Editing a minibinder against the lactose-specific EIIA component

The starting design is an 80-residue minibinder that lays two helices against the helical surface of its target, the PTS system lactose-specific EIIA component from Streptococcus. All structures and binding outcomes described here come from computation, not measurement.

Target sequence: MNCEEMTMLGFEIVAFAGDARSKLLEALSKAESGQFDEAEALVEAANQCIVEAHKSQTTLLAKEASGEDLELSFTIRQKNLLWSRWKS

Starting design: SRARLKQFIRALEGVEKNIESHIKSDKKDKKKAEESLAAAGGDSEEDIVKIAALSGAIAAPENLLKELQQMIKNLKAKLN

Predicted complex (target, then binder):
């Protein structure tokens, strides 16, 4: 896996968590307006984002533990940087 | 409707439990790596990198969990 692929994977991991947050905020707005069917669909979509983020992280960690590439440290640094921005 | 609000809250609680389960799993893996690093006298770069990766993998879901728990608390207050 090259540096560009590791950078994109890091963005995807953080983006899944951010997508889940955005969907939950939208779901809350829909529930407040009485649109509960849409709200519940958004909650399920958020749940799928969380499941996919966990699967991606597990796969990446298993791949790096096998010694296939040198980019685990780079991915960790990018993920931590993006998390700092998501937190604000 | 009150019944629909309760149903929505239950859906959010499902997401909450999913997030908690993933955090718990990652914390277990982090603890194992920390024990392995200690056994190596702090000289395992593989364990150092794994601990950092799992710390990052835990942080974002923990922040989301806190926000979700507050959403659930606020919604439950509206049921009273």
């Amino acid at each position: 896996m090259n540096c560009e692929e590791m950078t994109m994977l890091g963005f995807e991991i953080v983006a899944f968590a951010g997508d889940a947050r955005s969907k939950l905020l939208e779901a809350l707005s829909k529930a407040e307006s009485g649109q509960f069917d849409e709200a519940e669909a958004l909650v399920e979509a958020a749940n799928q984002c969380i499941v996919e983020a966990h699967k991606s992280q597990t796969t990446l960690l298993a791949k790096e533990a096998s010694g296939e590439d040198l980019e685990l440290s780079f991915t960790i640094r990018q993920k931590n940087l993006l998390w700092s921005r998501w937190k604000s | 409707s009150r019944a629909r609000l309760k149903q929505f809250i239950r859906a959010l609680e499902g997401v909450e439990k999913n997030i908690e389960s993933h955090i718990k799993s990652d914390k277990k893996d982090k603890k194992k790596a920390e024990e392995s690093l200690a056994a190596a006298g702090g000289d395992s770069e593989e364990d150092i990198v794994k601990i950092a990766a799992l710390s990052g993998a835990i942080a974002a879901p923990e922040n989301l969990l806190k926000e979700l728990q507050q959403m659930i608390k606020n919604l439950k207050a509206k049921l009273n």

On the binder's first helix, Arg4 forms salt bridges with target Asp37 and Glu40, while Phe8 nestles among target Ala27, Leu28, Ala31, Phe36, Ala39 and Val43. The helix continues past target Asn47, Ile50 and His54. On the second, binder Glu67 pairs with target Arg21. Each step edits the parent, meaning the best design so far.

Q: What does p.Asp26Met do on the first helix?

A: Predicted affinity is higher, and this becomes the parent. Asp26 only grazed target His54 and Gln57; Met26 rests against target Ile13 and Gln57, plausibly offering better nonpolar contact. The pose also shifts: binder His22 gains target Ala53 and a hydrogen bond to Gln57, and binder Ser25 meets target His54.

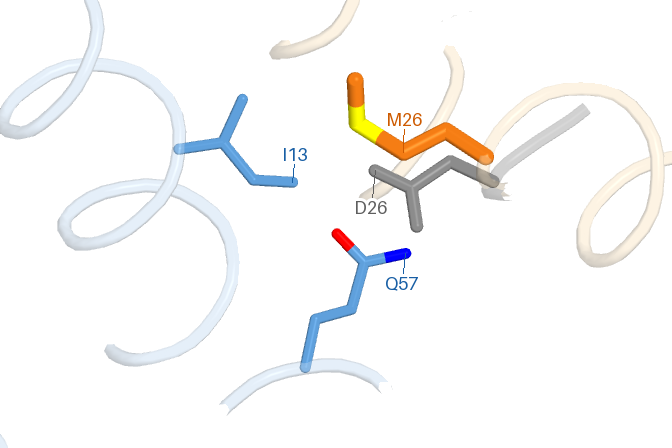
p.Asp26Met near target Ile13 and Gln57, old binder overlaid on the new pose, with the old side chain gray, the new orange and target residues blue. The close-ups each come from a single predicted structure, whose polar contacts are dashed; the text counts only contacts that most of the models share.

Q: How does p.Ser1Trp fare at the binder's tip?

A: It is strongly disfavored by the calculation. Serine and tryptophan both just brush target Phe36, so the contacts leave the drop unexplained.

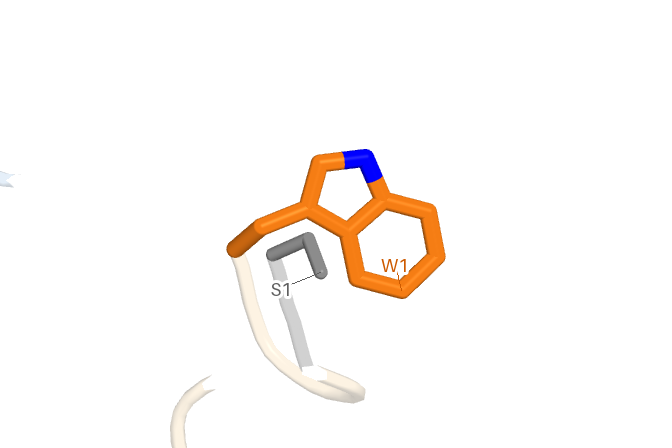
p.Ser1Trp, with no target residue close enough to draw.

Q: What follows from p.Leu12Asn on the first helix?

A: It scores level with the parent. Polar asparagine still contacts target Val43, so leucine seems dispensable. Elsewhere, binder Met71 moves from target Leu25 to Leu28, which binder Leu75 loses.

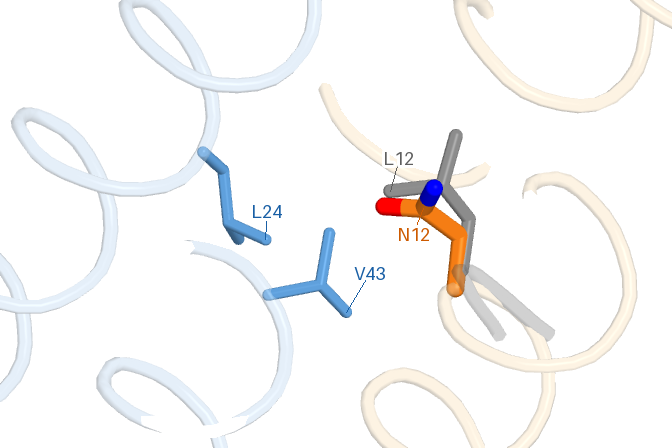
p.Leu12Asn with target Leu24 and Val43.

Q: And p.Leu5Arg, early in that helix?

A: The edit is predicted to be harmless. Leucine skimmed target Phe36 in the parent; arginine lies against it, and binder Met71 gains target Leu28, without apparent benefit.

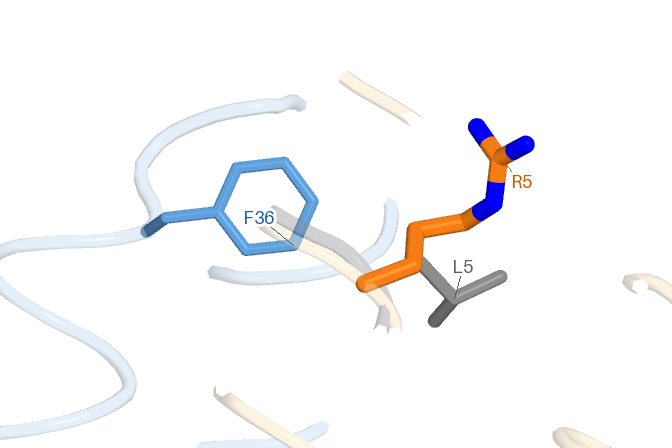
p.Leu5Arg beside target Phe36.

Q: What comes of p.Arg4Trp+p.Ala53Trp, one on each helix?

A: The pair scores far below the parent. Trp4 covers target Ala31, Phe36 and Ala39 but cannot form arginine's salt bridges. Trp53 keeps target Met6 and adds Ile13, while binder Gln7, Phe8 and Ala11 lose packing. Lost charge pairing or added bulk could be responsible.

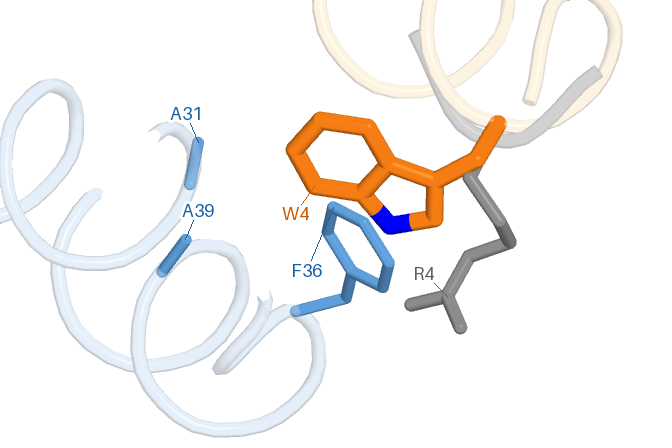
p.Arg4Trp with target Ala31, Phe36 and Ala39, old binder overlaid on the new pose.

Q: What is the effect of p.Gln7Tyr on the first helix?

A: Predicted affinity is about the same. Tyrosine stays against target Glu40 without glutamine's hydrogen bond, suggesting that bond matters little. Binder Phe8 also loses target Leu28.

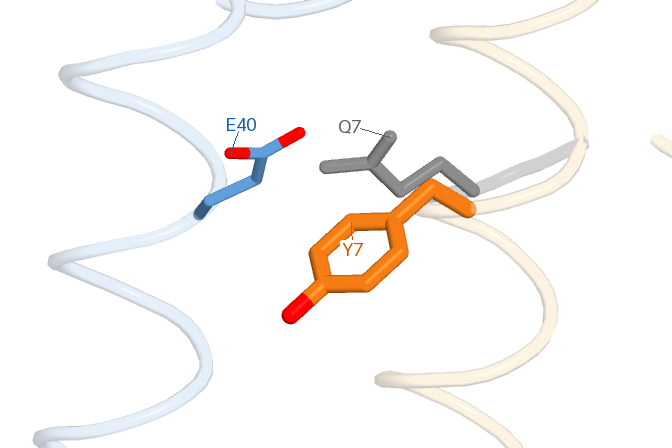
p.Gln7Tyr beside target Glu40.

Q: How does p.Arg4Asn+p.Leu54Asp compare?

A: It is inferior by the score. Neutral Asn4 retains target Phe36 but neither salt bridge. On the second helix, Asp54 gives up leucine's faint contact with target Leu9 and Ile13. Binder Ser25 and Met26 lose packing too, though His22 gains some. Either edit may carry the cost.

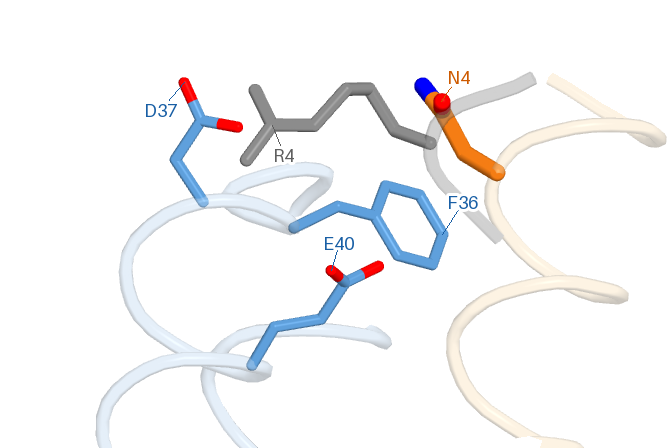
p.Arg4Asn with target Phe36, Asp37 and Glu40.

Q: Where does p.Ala11Arg leave the design?

A: The calculation is indifferent. Position 11, on the first helix, trades contact with target Val43 for a salt bridge to Glu40. Binder Arg4 already pairs with that glutamate, so another partner may add little.

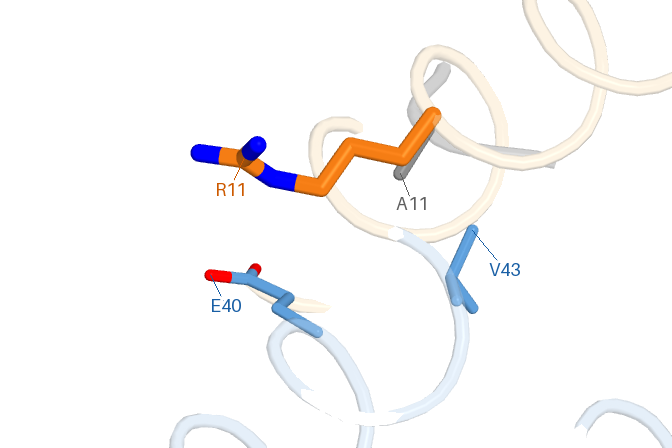
p.Ala11Arg with target Glu40 and Val43.

Q: What about p.Phe8Met+p.Val49Met?

A: Together they are predicted to be harmless. Met8 keeps target Ala27, Leu28, Ala31 and Ala39 but loses Phe36 and Val43, while Met49, on the second helix, switches from target Met6 to Cys3. Binder Gln7 and Ala11 also lose contacts. A flexible nonpolar chain apparently suffices in the pocket.

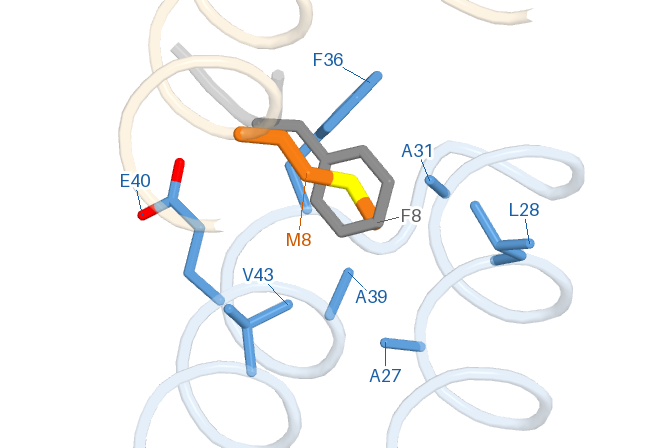
p.Phe8Met amid target Ala27, Leu28, Ala31, Phe36, Ala39 and Val43.

Q: How does p.Arg4Glu+p.Glu46Asp turn out?

A: Predicted affinity is lower. Glu4 still touches target Phe36, but replaces the salt bridges with a negative charge near acidic Asp37 and Glu40. On the second helix, Glu46 sat near like-charged target Glu64; Asp46 makes no lasting contact. The charge reversal is the likelier cause, though it is not isolated.

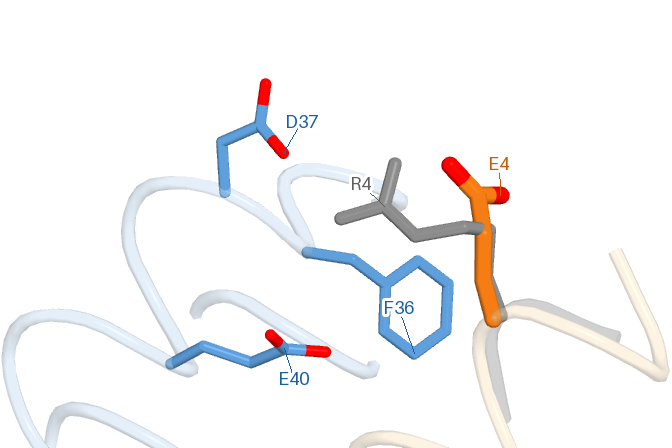
p.Arg4Glu with target Phe36, Asp37 and Glu40.

Q: What happens with p.Ile19Asp+p.Asp29Ser, both on the first helix?

A: The pair is favored by the calculation and joins Met26 in the new parent. Asp19 contacts target Ile50, as isoleucine did. Asp29 hydrogen-bonded to target Gln57 and leaned on Leu61, whereas Ser29 only grazes them. Binder Ser25 gains a hydrogen bond to Gln57 and His22 reaches target Ile13, while Met26 loses Gln57. This rearrangement may explain the gain, but neither edit can be credited alone.

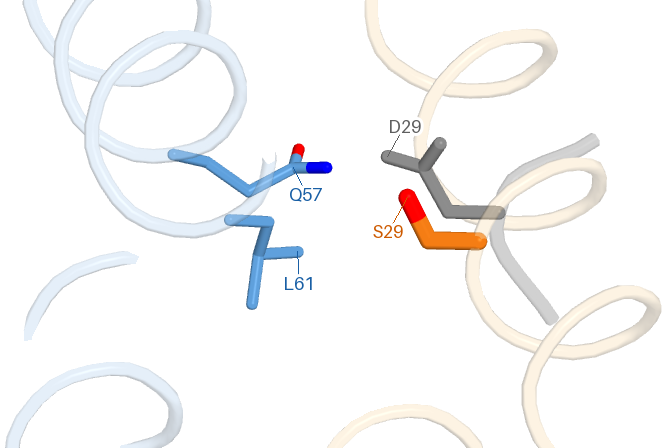
p.Asp29Ser with target Gln57 and Leu61.

Q: What does p.Phe8Leu do?

A: It scores about even with the parent. Leucine contacts only target Ala39 and Glu40, far less of the pocket than phenylalanine, so the ring's broad reach appears optional.

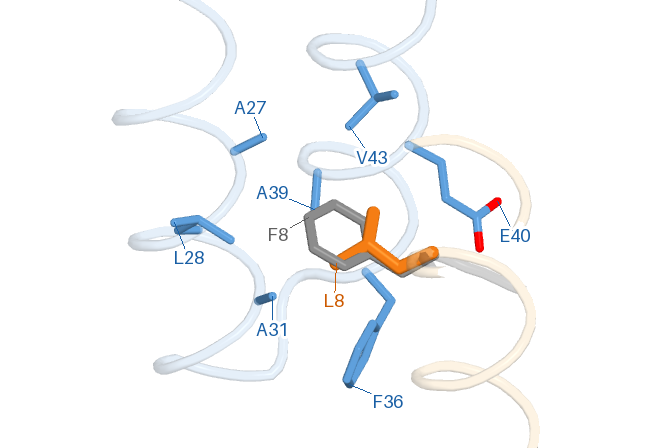
p.Phe8Leu with target Ala27, Leu28, Phe36, Ala39, Glu40 and Val43.

Q: And p.His22Phe, further along the first helix?

A: Predicted affinity is essentially unchanged. Phenylalanine keeps target Ile13, Ala53 and His54, adds Ile50, and touches Gln57 without histidine's hydrogen bond. Extra packing may offset the lost bond.

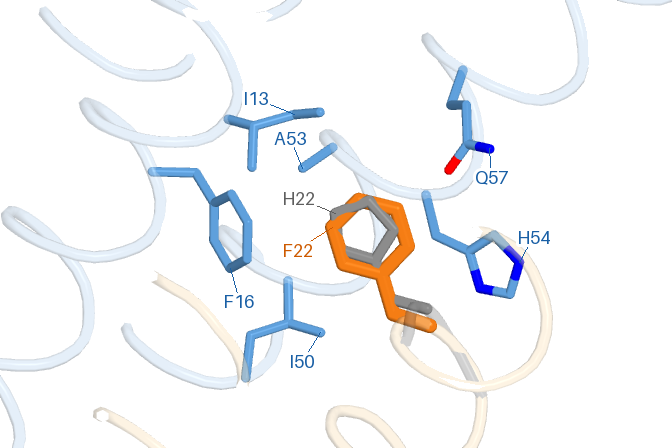
p.His22Phe with target Ile13, Ile50, Ala53, His54 and Gln57.

Q: How does p.Ser1Leu+p.Arg4His fare?

A: It is predicted to be harmful. Leu1 sits more firmly on target Phe36 than serine did, but His4, shorter than arginine and mostly uncharged, keeps only Phe36. Binder Phe8 loses that ring. The missing salt bridges are suspect, although position 1 has also been sensitive on its own.

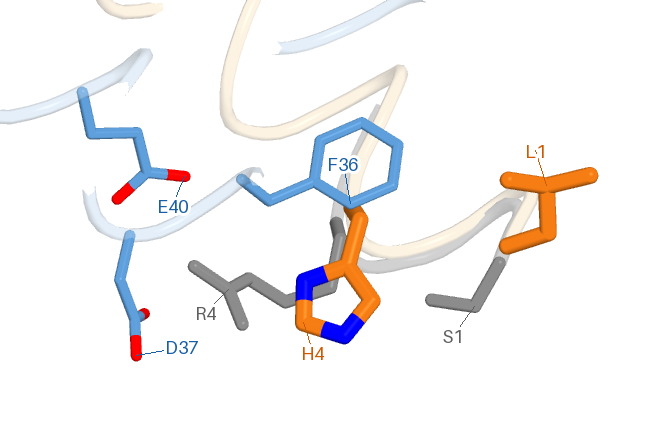
p.Ser1Leu+p.Arg4His with target Phe36, Asp37 and Glu40.

Q: What is the result of p.Phe8Lys?

A: It is far inferior by the score. No reliable pose emerges, so lysine's contacts are unknown. Since methionine and leucine are tolerated, placing a charge in the nonpolar pocket is the probable problem.

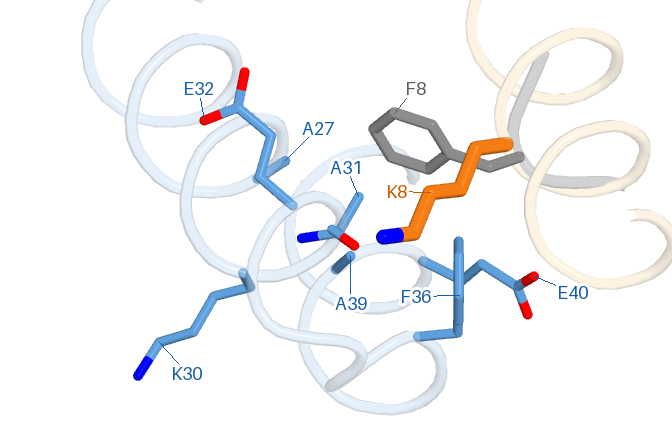
p.Phe8Lys overlaid on the parent's pose, near target Ala27, Ala31, Phe36 and Ala39.

Q: How does p.Gln7Arg+p.His22Leu compare?

A: It scores much like the parent. Arg7 turns the hydrogen bond with target Glu40 into a salt bridge. Leu22 keeps target Ala53 and His54 and adds Ile50, but loses Ile13 and the bond to Gln57. Binder Ser25 gains a backbone hydrogen bond with Gln57, while Glu46 loses one to target Met1. Both edited positions again look tolerant.

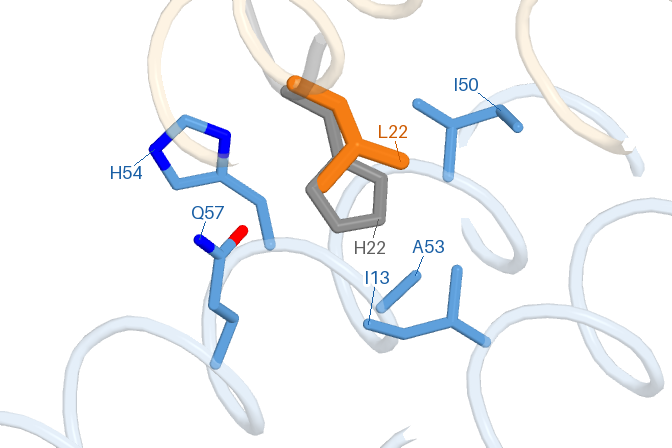
p.His22Leu with target Ile13, Ile50, Ala53, His54 and Gln57.

Q: What does p.Pro61Phe do on the second helix?

A: It scores above the parent and is kept. Proline touched only target Ile13; phenylalanine spans Ile13, Phe16, Ala17 and Ala53. The ring probably fills this nonpolar patch better, and removing proline may steady the helix. Binder Asn18 and His22 gain target Ile50, while His22 and Met26 lose Ile13.

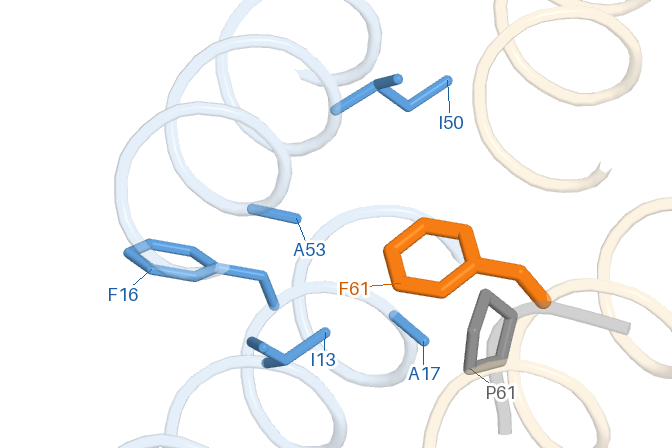
p.Pro61Phe with target Ile13, Phe16, Ala17, Ile50 and Ala53.

The best design overall carries p.Ile19Asp+p.Asp26Met+p.Asp29Ser+p.Pro61Phe. It scores far above the start, and its interface is predicted with confidence.

Final design: SRARLKQFIRALEGVEKNDESHIKSMKKSKKKAEESLAAAGGDSEEDIVKIAALSGAIAAFENLLKELQQMIKNLKAKLN

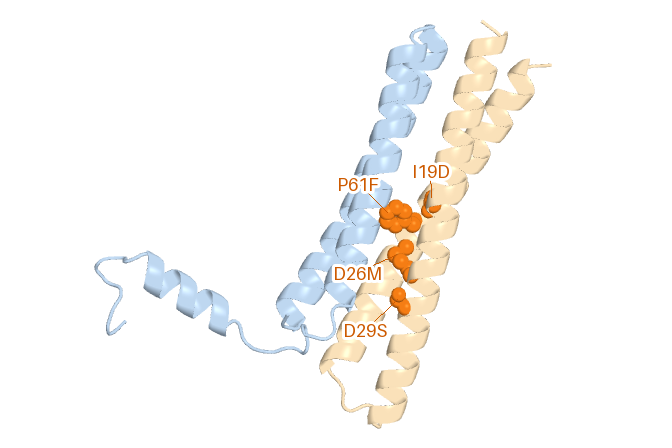
The final complex, target pale blue and binder pale orange, with side chains that differ from the start as orange spheres.

What does this target want? The predictions favor a nonpolar side chain at binder position 8, in the pocket by target Phe36, and phenylalanine at 61, over target Ile13, Phe16 and Ala17. They favor arginine at 4, facing target Asp37 and Glu40, though every replacement there came with another edit. Near target Gln57 they favor Met26 over aspartate, and Ser29 when paired with Asp19. Binder Leu64, Glu67, Met71 and Leu75 line the target from Ala20 to Leu28, but their importance is untested.

Binder positions 5, 7, 11, 12 and 22 accept the substitutions tried, and extra salt bridges to target Glu40 bring no predicted gain. The calculations argue against lysine at 8, tryptophan at 1 and, less certainly, giving up the positive charge at 4.